Side-chain edits at the interface of a nanobody and a glutaredoxin

The starting design was a 120-residue nanobody modelled against a glutaredoxin from Eubacteriales, with all three of its complementarity-determining regions (CDRs) touching the target. All structures and binding effects described here were computed, not measured.

Target sequence: MEIILFEYPGCPYCRQAERIIKQLKEEHPEYQNIEITVIDEVEHPEIADQYQYYYTPCFFKDRTKLYEADPSWSEGEVKEKLNRMFQELAK

Starting binder sequence: QVQLVESGGGLVQPGGSLRLSCAASGFISRFDVMSWVRQAPGEGFEWVSSILGAGDTEDGDSAKGRFTTSRDDAKNTLYLQMSNLQPEDTGVYYCATEKAGRRGGGFDSWGQGTQVTVSS

The two are predicted to dock like this:
Amino acid sequence: MEIILFEYPGCPYCRQAERIIKQLKEEHPEYQNIEITVIDEVEHPEIADQYQYYYTPCFFKDRTKLYEADPSWSEGEVKEKLNRMFQELAK
Amino acid sequence: QVQLVESGGGLVQPGGSLRLSCAASGFISRFDVMSWVRQAPGEGFEWVSSILGAGDTEDGDSAKGRFTTSRDDAKNTLYLQMSNLQPEDTGVYYCATEKAGRRGGGFDSWGQGTQVTVSS
Repeated sequence: MEIILFEYPGCPYCRQAERIIKQLKEEHPEYQNIEITVIDEVEHPEIADQYQYYYTPCFFKDRTKLYEADPSWSEGEVKEKLNRMFQELAK
Repeated sequence: QVQLVESGGGLVQPGGSLRLSCAASGFISRFDVMSWVRQAPGEGFEWVSSILGAGDTEDGDSAKGRFTTSRDDAKNTLYLQMSNLQPEDTGVYYCATEKAGRRGGGFDSWGQGTQVTVSS
């Protein structure tokens, strides 16, 4: 079972999410065992094309989308939604 | 169709300050990301900072604690306030825009850059 994160090089929302995930794992030891595989969608279009998404970062568990970025979200909203994702994954 | 023009560069002594401006002409959505990127002589591009659609910023390691990025939507202008400049900050500073995190993203527009030289 693998959690996949799609991103592209230099994506600012991906940088934001990665920083917030680090914070969440520091605050919640139960999240530290959740392993995320990062896939560069530009280097690996053959993998990314197998998935349906329009914004990065985008997280999938197997083929189920867990989170897709929305550029209107504030940092607080991003953290809330990522925390919800990790809560479900830690169950 | 968006044109970006950087200004404010120059020669400063170590420890000095500069404020860079990036004037945008044409339409920029409030969700578009605006970024500062720099290139030192003989080196690749280094991301400096970005301001995101909701107004939050992301800073690269070189900017933390020394540089502040802001945007004035009324003037359609991005700013980089740099303080405590050191010789390693020397380079050409570029302003860039991109569609916010869209798949297949990357910078849509680049300015021509403004030279910052920090020399004793």

Residues were numbered sequentially along each chain, not by an antibody scheme. At the centre of the interface, binder V33, L52 and A100 gathered around the target's P12 and Y13. On one side, CDR2 reached target Q16, R19 and E75. On the other, R103 of CDR3 paired with the target's acidic E41 and D49. Each variant was made from the best design so far, termed the parent.

The edit F31->N replaced a CDR1 phenylalanine that rested on target P71 and S72. When it was made, predicted binding stayed about level, and the parent was kept. Asparagine still touched P71 but not S72, suggesting that the aromatic ring was dispensable.

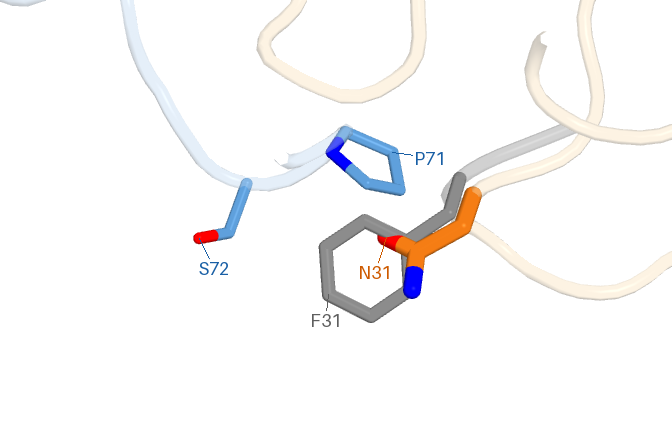
F31->N beside target P71 and S72, with the old side chain in gray, the new one in orange and target residues in blue. These views use one predicted model apiece and draw its polar contacts as dashes; the text counts only contacts that most of the models share.

In CDR3, A100->I enlarged an alanine that touched target Y13 and P71. Following this edit, the complex was predicted to be more stable, and the variant became the parent. Isoleucine kept both contacts and reached target Y55, probably filling the space among these rings more fully. Elsewhere, binder E58 gained contact with target R15, while binder G101 lost its hydrogen bonds to target T56 and binder R102 left target Y55.

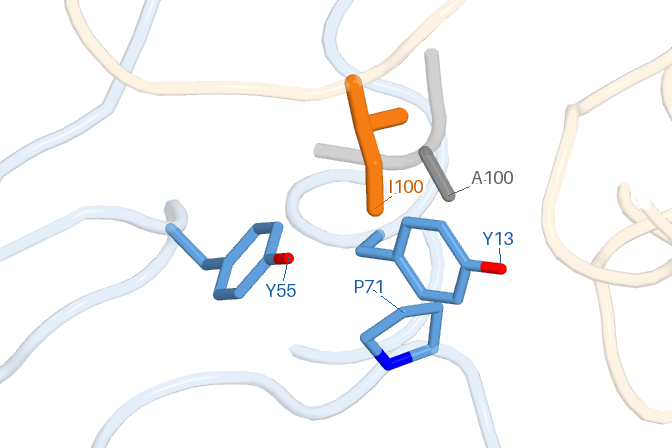
A100->I with target Y13, Y55 and P71.

D56->S removed a CDR2 carboxylate that lay against target E75 and hydrogen-bonded to its backbone, despite their like charges. Calculations indicated that the edit disfavored complex formation. Serine bonded to target Q16 instead, so the hold on E75 apparently mattered more than relief from repulsion.

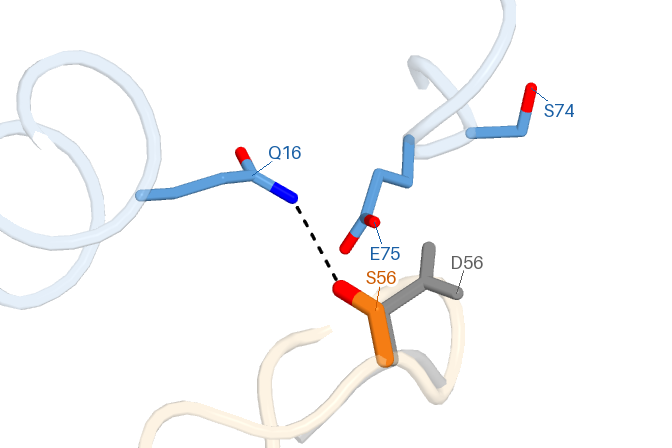
D56->S with target Q16, S74 and E75.

I100->Y put an aromatic ring where the binder's isoleucine met target Y13, Y55 and P71. The sequence containing it was predicted to bind more loosely. Tyrosine touched the same three residues, while target P12 lost contact with binder E98 and gained it with binder S50. The site seemed to suit a medium aliphatic group better than either a methyl or a large ring.

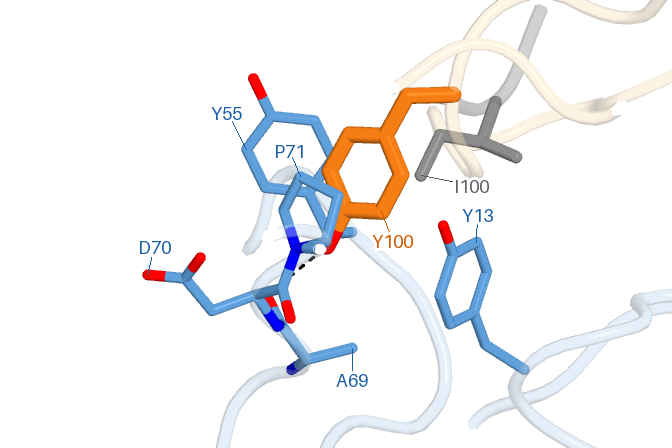
I100->Y among target residues including Y13, Y55 and P71.

G104->S added a side chain to a CDR3 glycine whose backbone hydrogen-bonded to target E41. In the model, this probably left the binder holding about as tightly, and the parent stood. Serine lacked that bond and only grazed target Y8, which suggested that the bond contributed little.

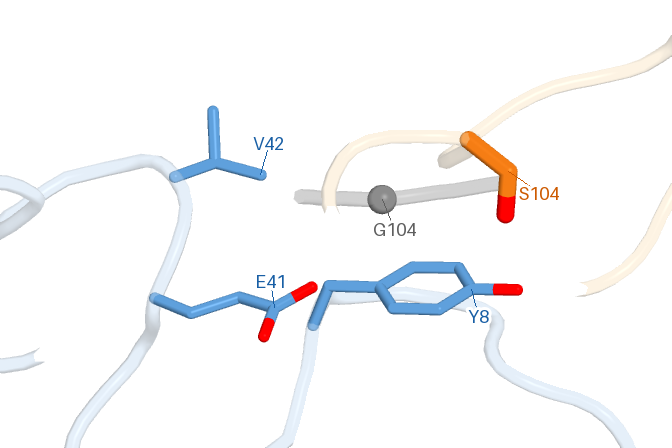
G104->S with target Y8, E41 and V42.

A54->R, T57->D and R103->K were made together. Binder A54 had rested on target S74 and binder T57 had brushed target R19, while the arginine touched target E41 and A48 and formed a salt bridge with D49. With these edits, predicted binding fell sharply. The complex could not be placed reliably, so neither new contacts nor a responsible edit could be identified.

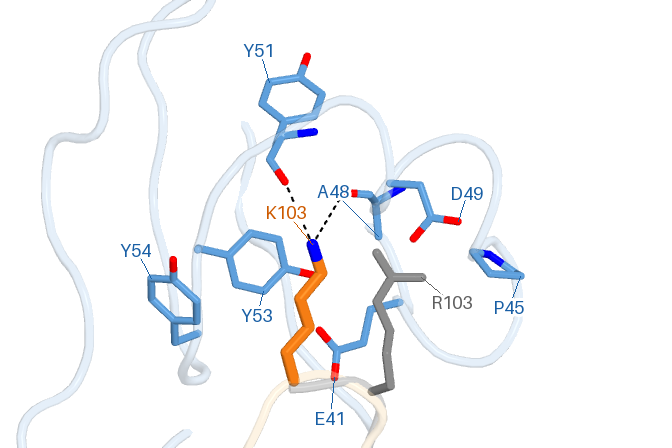
R103->K with target residues including E41, A48 and D49.

L52->Y altered the CDR2 leucine seated on target P12, Y13 and Q16. Following the edit, the modelled complex was far less stable. Tyrosine kept those neighbours and added a hydrogen bond to the P12 backbone, but binder E98 lost its bond to target Y8, and binder E58 shifted from target Q16 toward R15 and R19. The larger ring may have unsettled the surrounding interface.

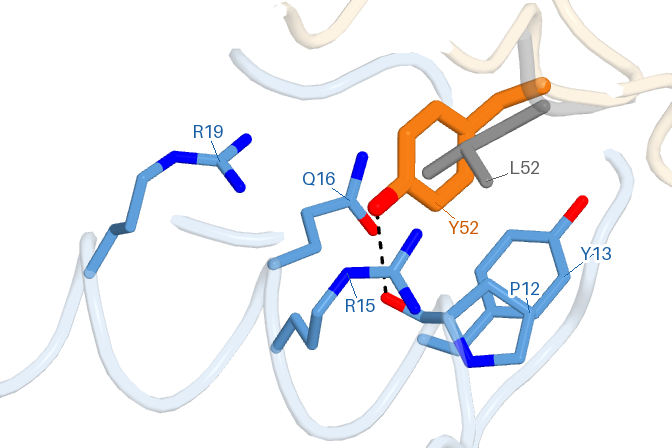
L52->Y with target P12, Y13, R15, Q16 and R19.

Another variant combined F31->L, G53->H and D56->W. The old residues had, respectively, touched target P71 and S72, made a backbone hydrogen bond to target Y13, and held target E75. Calculations indicated that the combination strongly disfavored complex formation, and no dependable binding geometry emerged. Crowding by two bulky CDR2 side chains was plausible, though neither was tested alone.

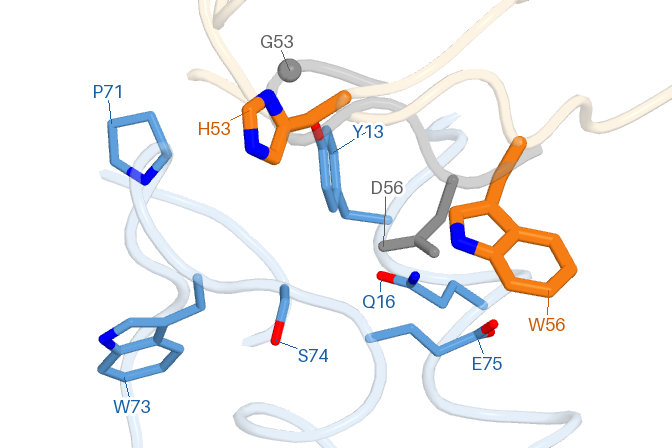
D56->W and G53->H with target residues including Y13, P71 and E75.

F31->Y, E58->S and G105->Y changed one position in each CDR. The phenylalanine had lain on target P71 and S72, the glutamate had touched target R15 and Q16 and paired with R19, and the glycine had skimmed target Y8. This sequence was predicted to bind far more loosely. The serine hardly reached either arginine, binder Y31 kept only P71, binder Y105 remained marginal, and binder R103 lost its packing against target E41. The missing salt bridge was a likely contributor, although it was not isolated.

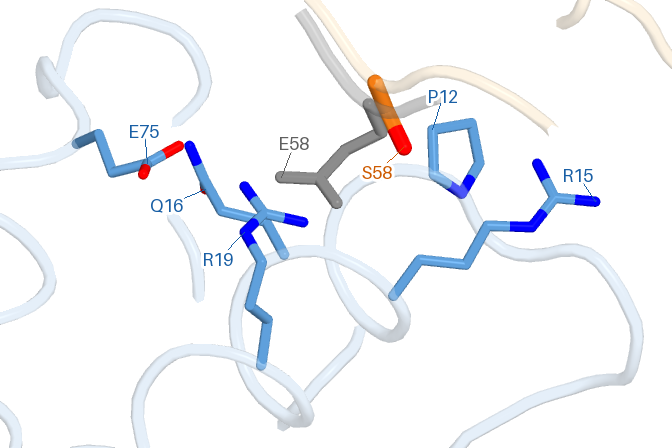
E58->S with target residues including R15, Q16 and R19.

S50->I enlarged a CDR2 serine that made only glancing contact with target R15. By the prediction, this probably left the binder holding far less tightly. Isoleucine settled against target P12, and binder E58 lost contact with R15. A branched group may have been hard to accommodate here, but these modest changes did not explain so large a loss.

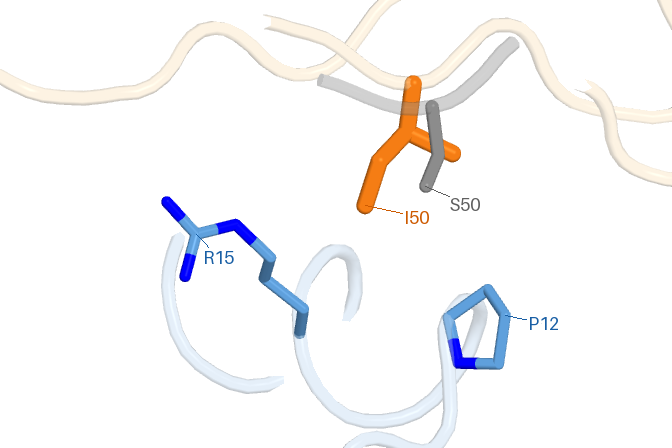
S50->I with target P12 and R15.

F31->L, R103->G and G104->S were introduced as a set. The phenylalanine had contacted target P71 and S72, the arginine had engaged target E41, A48 and D49, and the glycine had bonded to E41. When these edits were made, predicted binding rose, and the variant became the parent. Leucine preserved both CDR1 contacts, whereas binder G103 and S104 made no lasting contact. Their neighbour R102, however, now formed a salt bridge with target E41 and rested on A48. The loop seemed to have rearranged so that another arginine served the acidic patch, although no single edit could be credited.

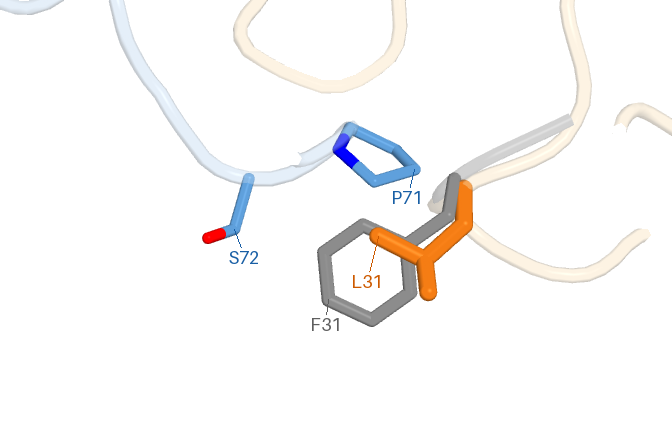
F31->L with target P71 and S72.

L52->M exchanged the binder leucine on target P12, Y13 and Q16 for an unbranched side chain. Following this edit, the computed complex was less stable. Methionine kept all three partners, while binder S50 replaced binder E98 against P12. Its greater flexibility may have made it a poorer fit than leucine.

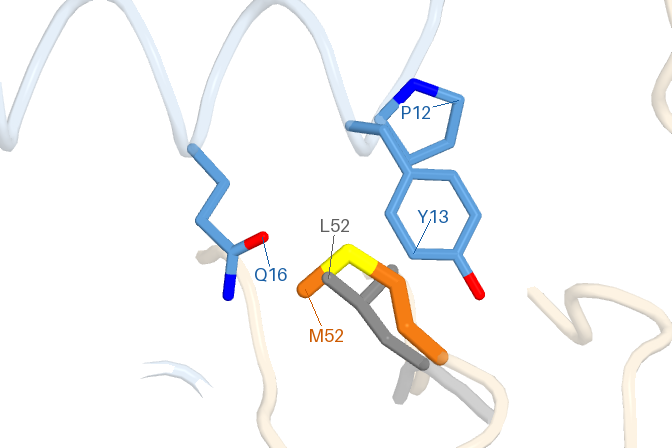
L52->M with target P12, Y13 and Q16.

T57->G, G101->A and R102->Y came together. The threonine had lightly touched target R19, and the glycine target Y54 and Y55. The arginine had formed salt bridges with target E41 and D49 while lying along A48, Y53 and Y54. Calculations indicated that these edits strongly disfavored complex formation. Tyrosine retained much of the packing and the backbone bond to target Y54, and it hydrogen-bonded to D49, but both salt bridges were gone. Binder G57 and A101 made little or no contact. Loss of the positive charge was the likeliest cause, though the other edits may have contributed.

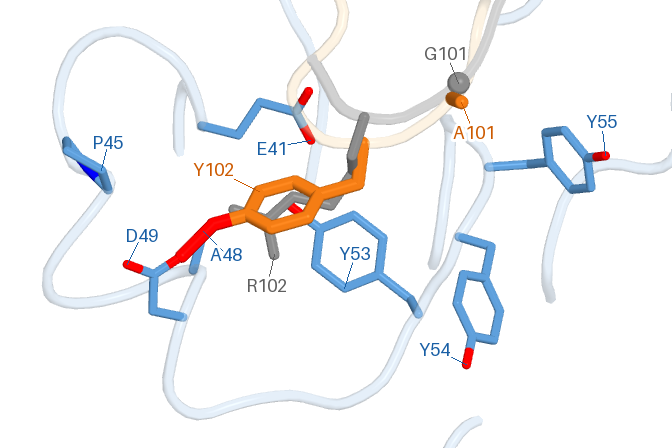
R102->Y and G101->A with target residues including E41, D49, Y54 and Y55.

L52->G removed the binder side chain that covered target P12, Y13 and Q16. The resulting sequence was predicted to bind far more loosely, with no reliable placement on the target. Glycine presumably left a gap at the centre of the interface and may also have loosened CDR2.

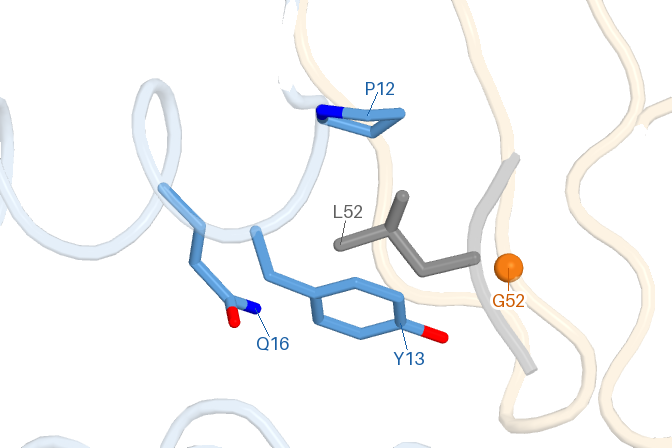
L52->G laid onto the parent's pose, with target P12, Y13 and Q16.

G53->A added a methyl group to the CDR2 glycine whose backbone bonded to target Y13. In the model, this probably left the binder holding more tightly, and the variant became the parent. Alanine kept the bond and gained contact with target P71, although binder L31 no longer touched target S72. The methyl appeared to add nonpolar packing without displacing the backbone.

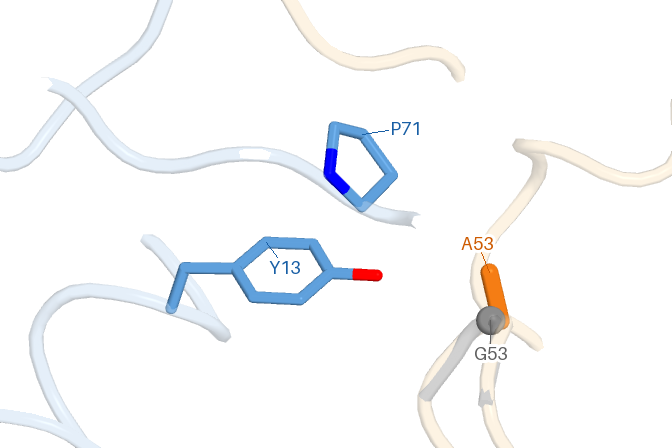
G53->A with target Y13 and P71.

A53->P, D56->Y and E58->N altered CDR2 at its contacts with target Y13 and P71, with E75, and with R15, Q16 and R19, respectively. With these edits, predicted binding dropped steeply, and the binder's position became uncertain. Proline could have distorted the backbone, and removing both carboxylates could have cost polar contacts, but the effects were inseparable.

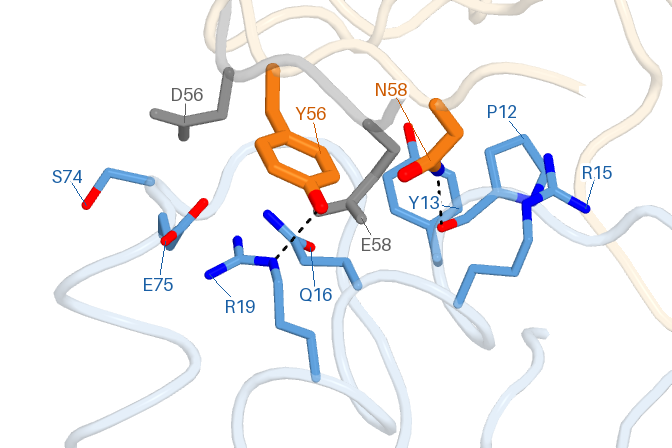
E58->N and D56->Y with target residues including R15, Q16, R19 and E75.

L52->F substituted a phenyl ring for the binder's leucine against target P12, Y13 and Q16. Following the edit, the complex was predicted to be less stable. Phenylalanine met the same residues, but binder A53 lost both its bond to Y13 and its contact with target P71. As with tyrosine, the ring seemed to fit only at its neighbours' expense.

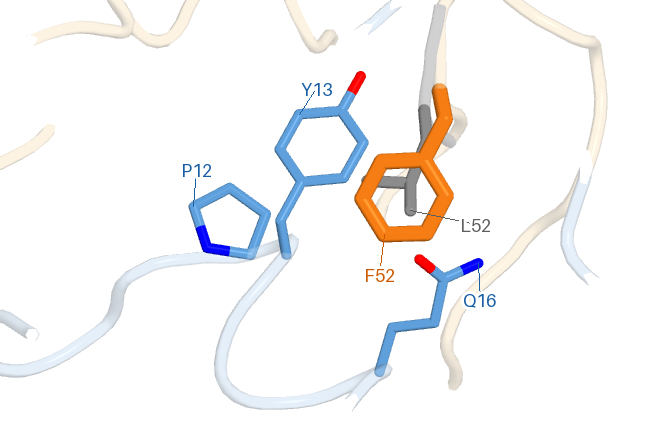
L52->F with target P12, Y13 and Q16.

L52->I, E98->W and I100->L changed three central binder residues. The leucine had covered target P12, Y13 and Q16, the glutamate had bonded to target Y8 and touched P12, and the isoleucine had met target Y13, Y55 and P71. Calculations indicated that the set strongly disfavored complex formation, and it yielded no trustworthy pose. Tryptophan was the most drastic chemical change, but altered branching at the other two positions could also have mattered.

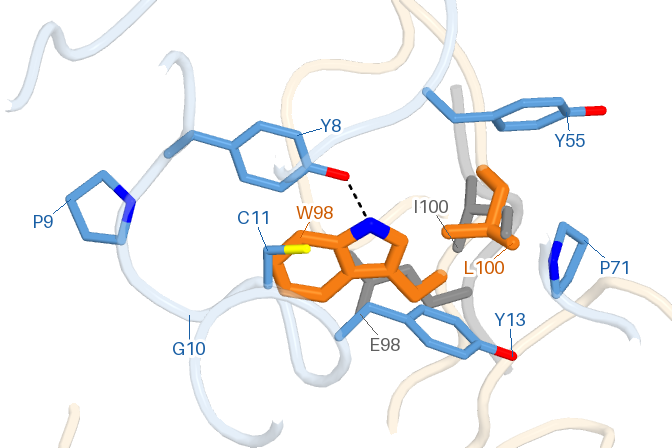
E98->W and I100->L with target residues including Y8, Y13, Y55 and P71.

The best design overall carried F31->L, G53->A, A100->I, R103->G and G104->S. It was predicted to bind far better than the starting design, with a confidently modelled interface.

Final binder sequence: QVQLVESGGGLVQPGGSLRLSCAASGFISRLDVMSWVRQAPGEGFEWVSSILAAGDTEDGDSAKGRFTTSRDDAKNTLYLQMSNLQPEDTGVYYCATEKIGRGSGGFDSWGQGTQVTVSS

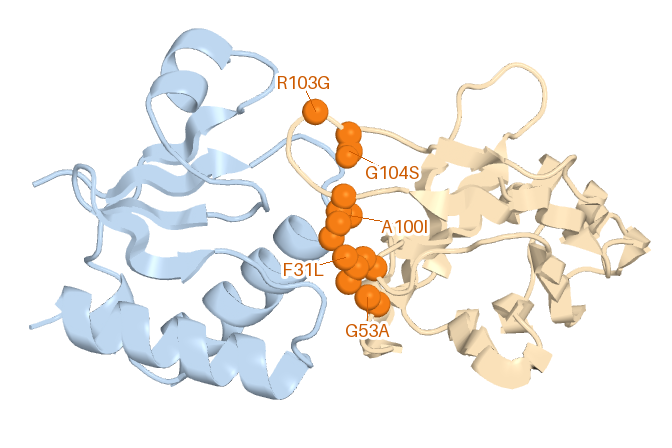
The final complex, with the target in pale blue, the binder in pale orange and side chains that differ from the start as orange spheres.

Taken together, the predictions favored closely fitted aliphatic side chains over the target's P12, Y13, Y55 and P71. On the binder, this meant leucine at 52, alanine at 53 and isoleucine at 100, with the unedited V33 and W47 also touching the target. Position 31 was more tolerant. Around this core, the preferred designs had a CDR3 arginine, ultimately R102, facing target E41 and D49, and aspartate at 56 bonded to the backbone of target E75. They also retained glutamates at 58 and 98 for target R19 and Y8, although these, like the arginines, were edited only in combinations.

The predictions argued against aromatic, flexible or absent side chains at binder position 52, tyrosine at 100, isoleucine at 50, and combinations that left the target's charged patches without a partner. They favored small nonpolar additions at 53 and 100, where a side chain could reach a further target ring while keeping the contacts it already had.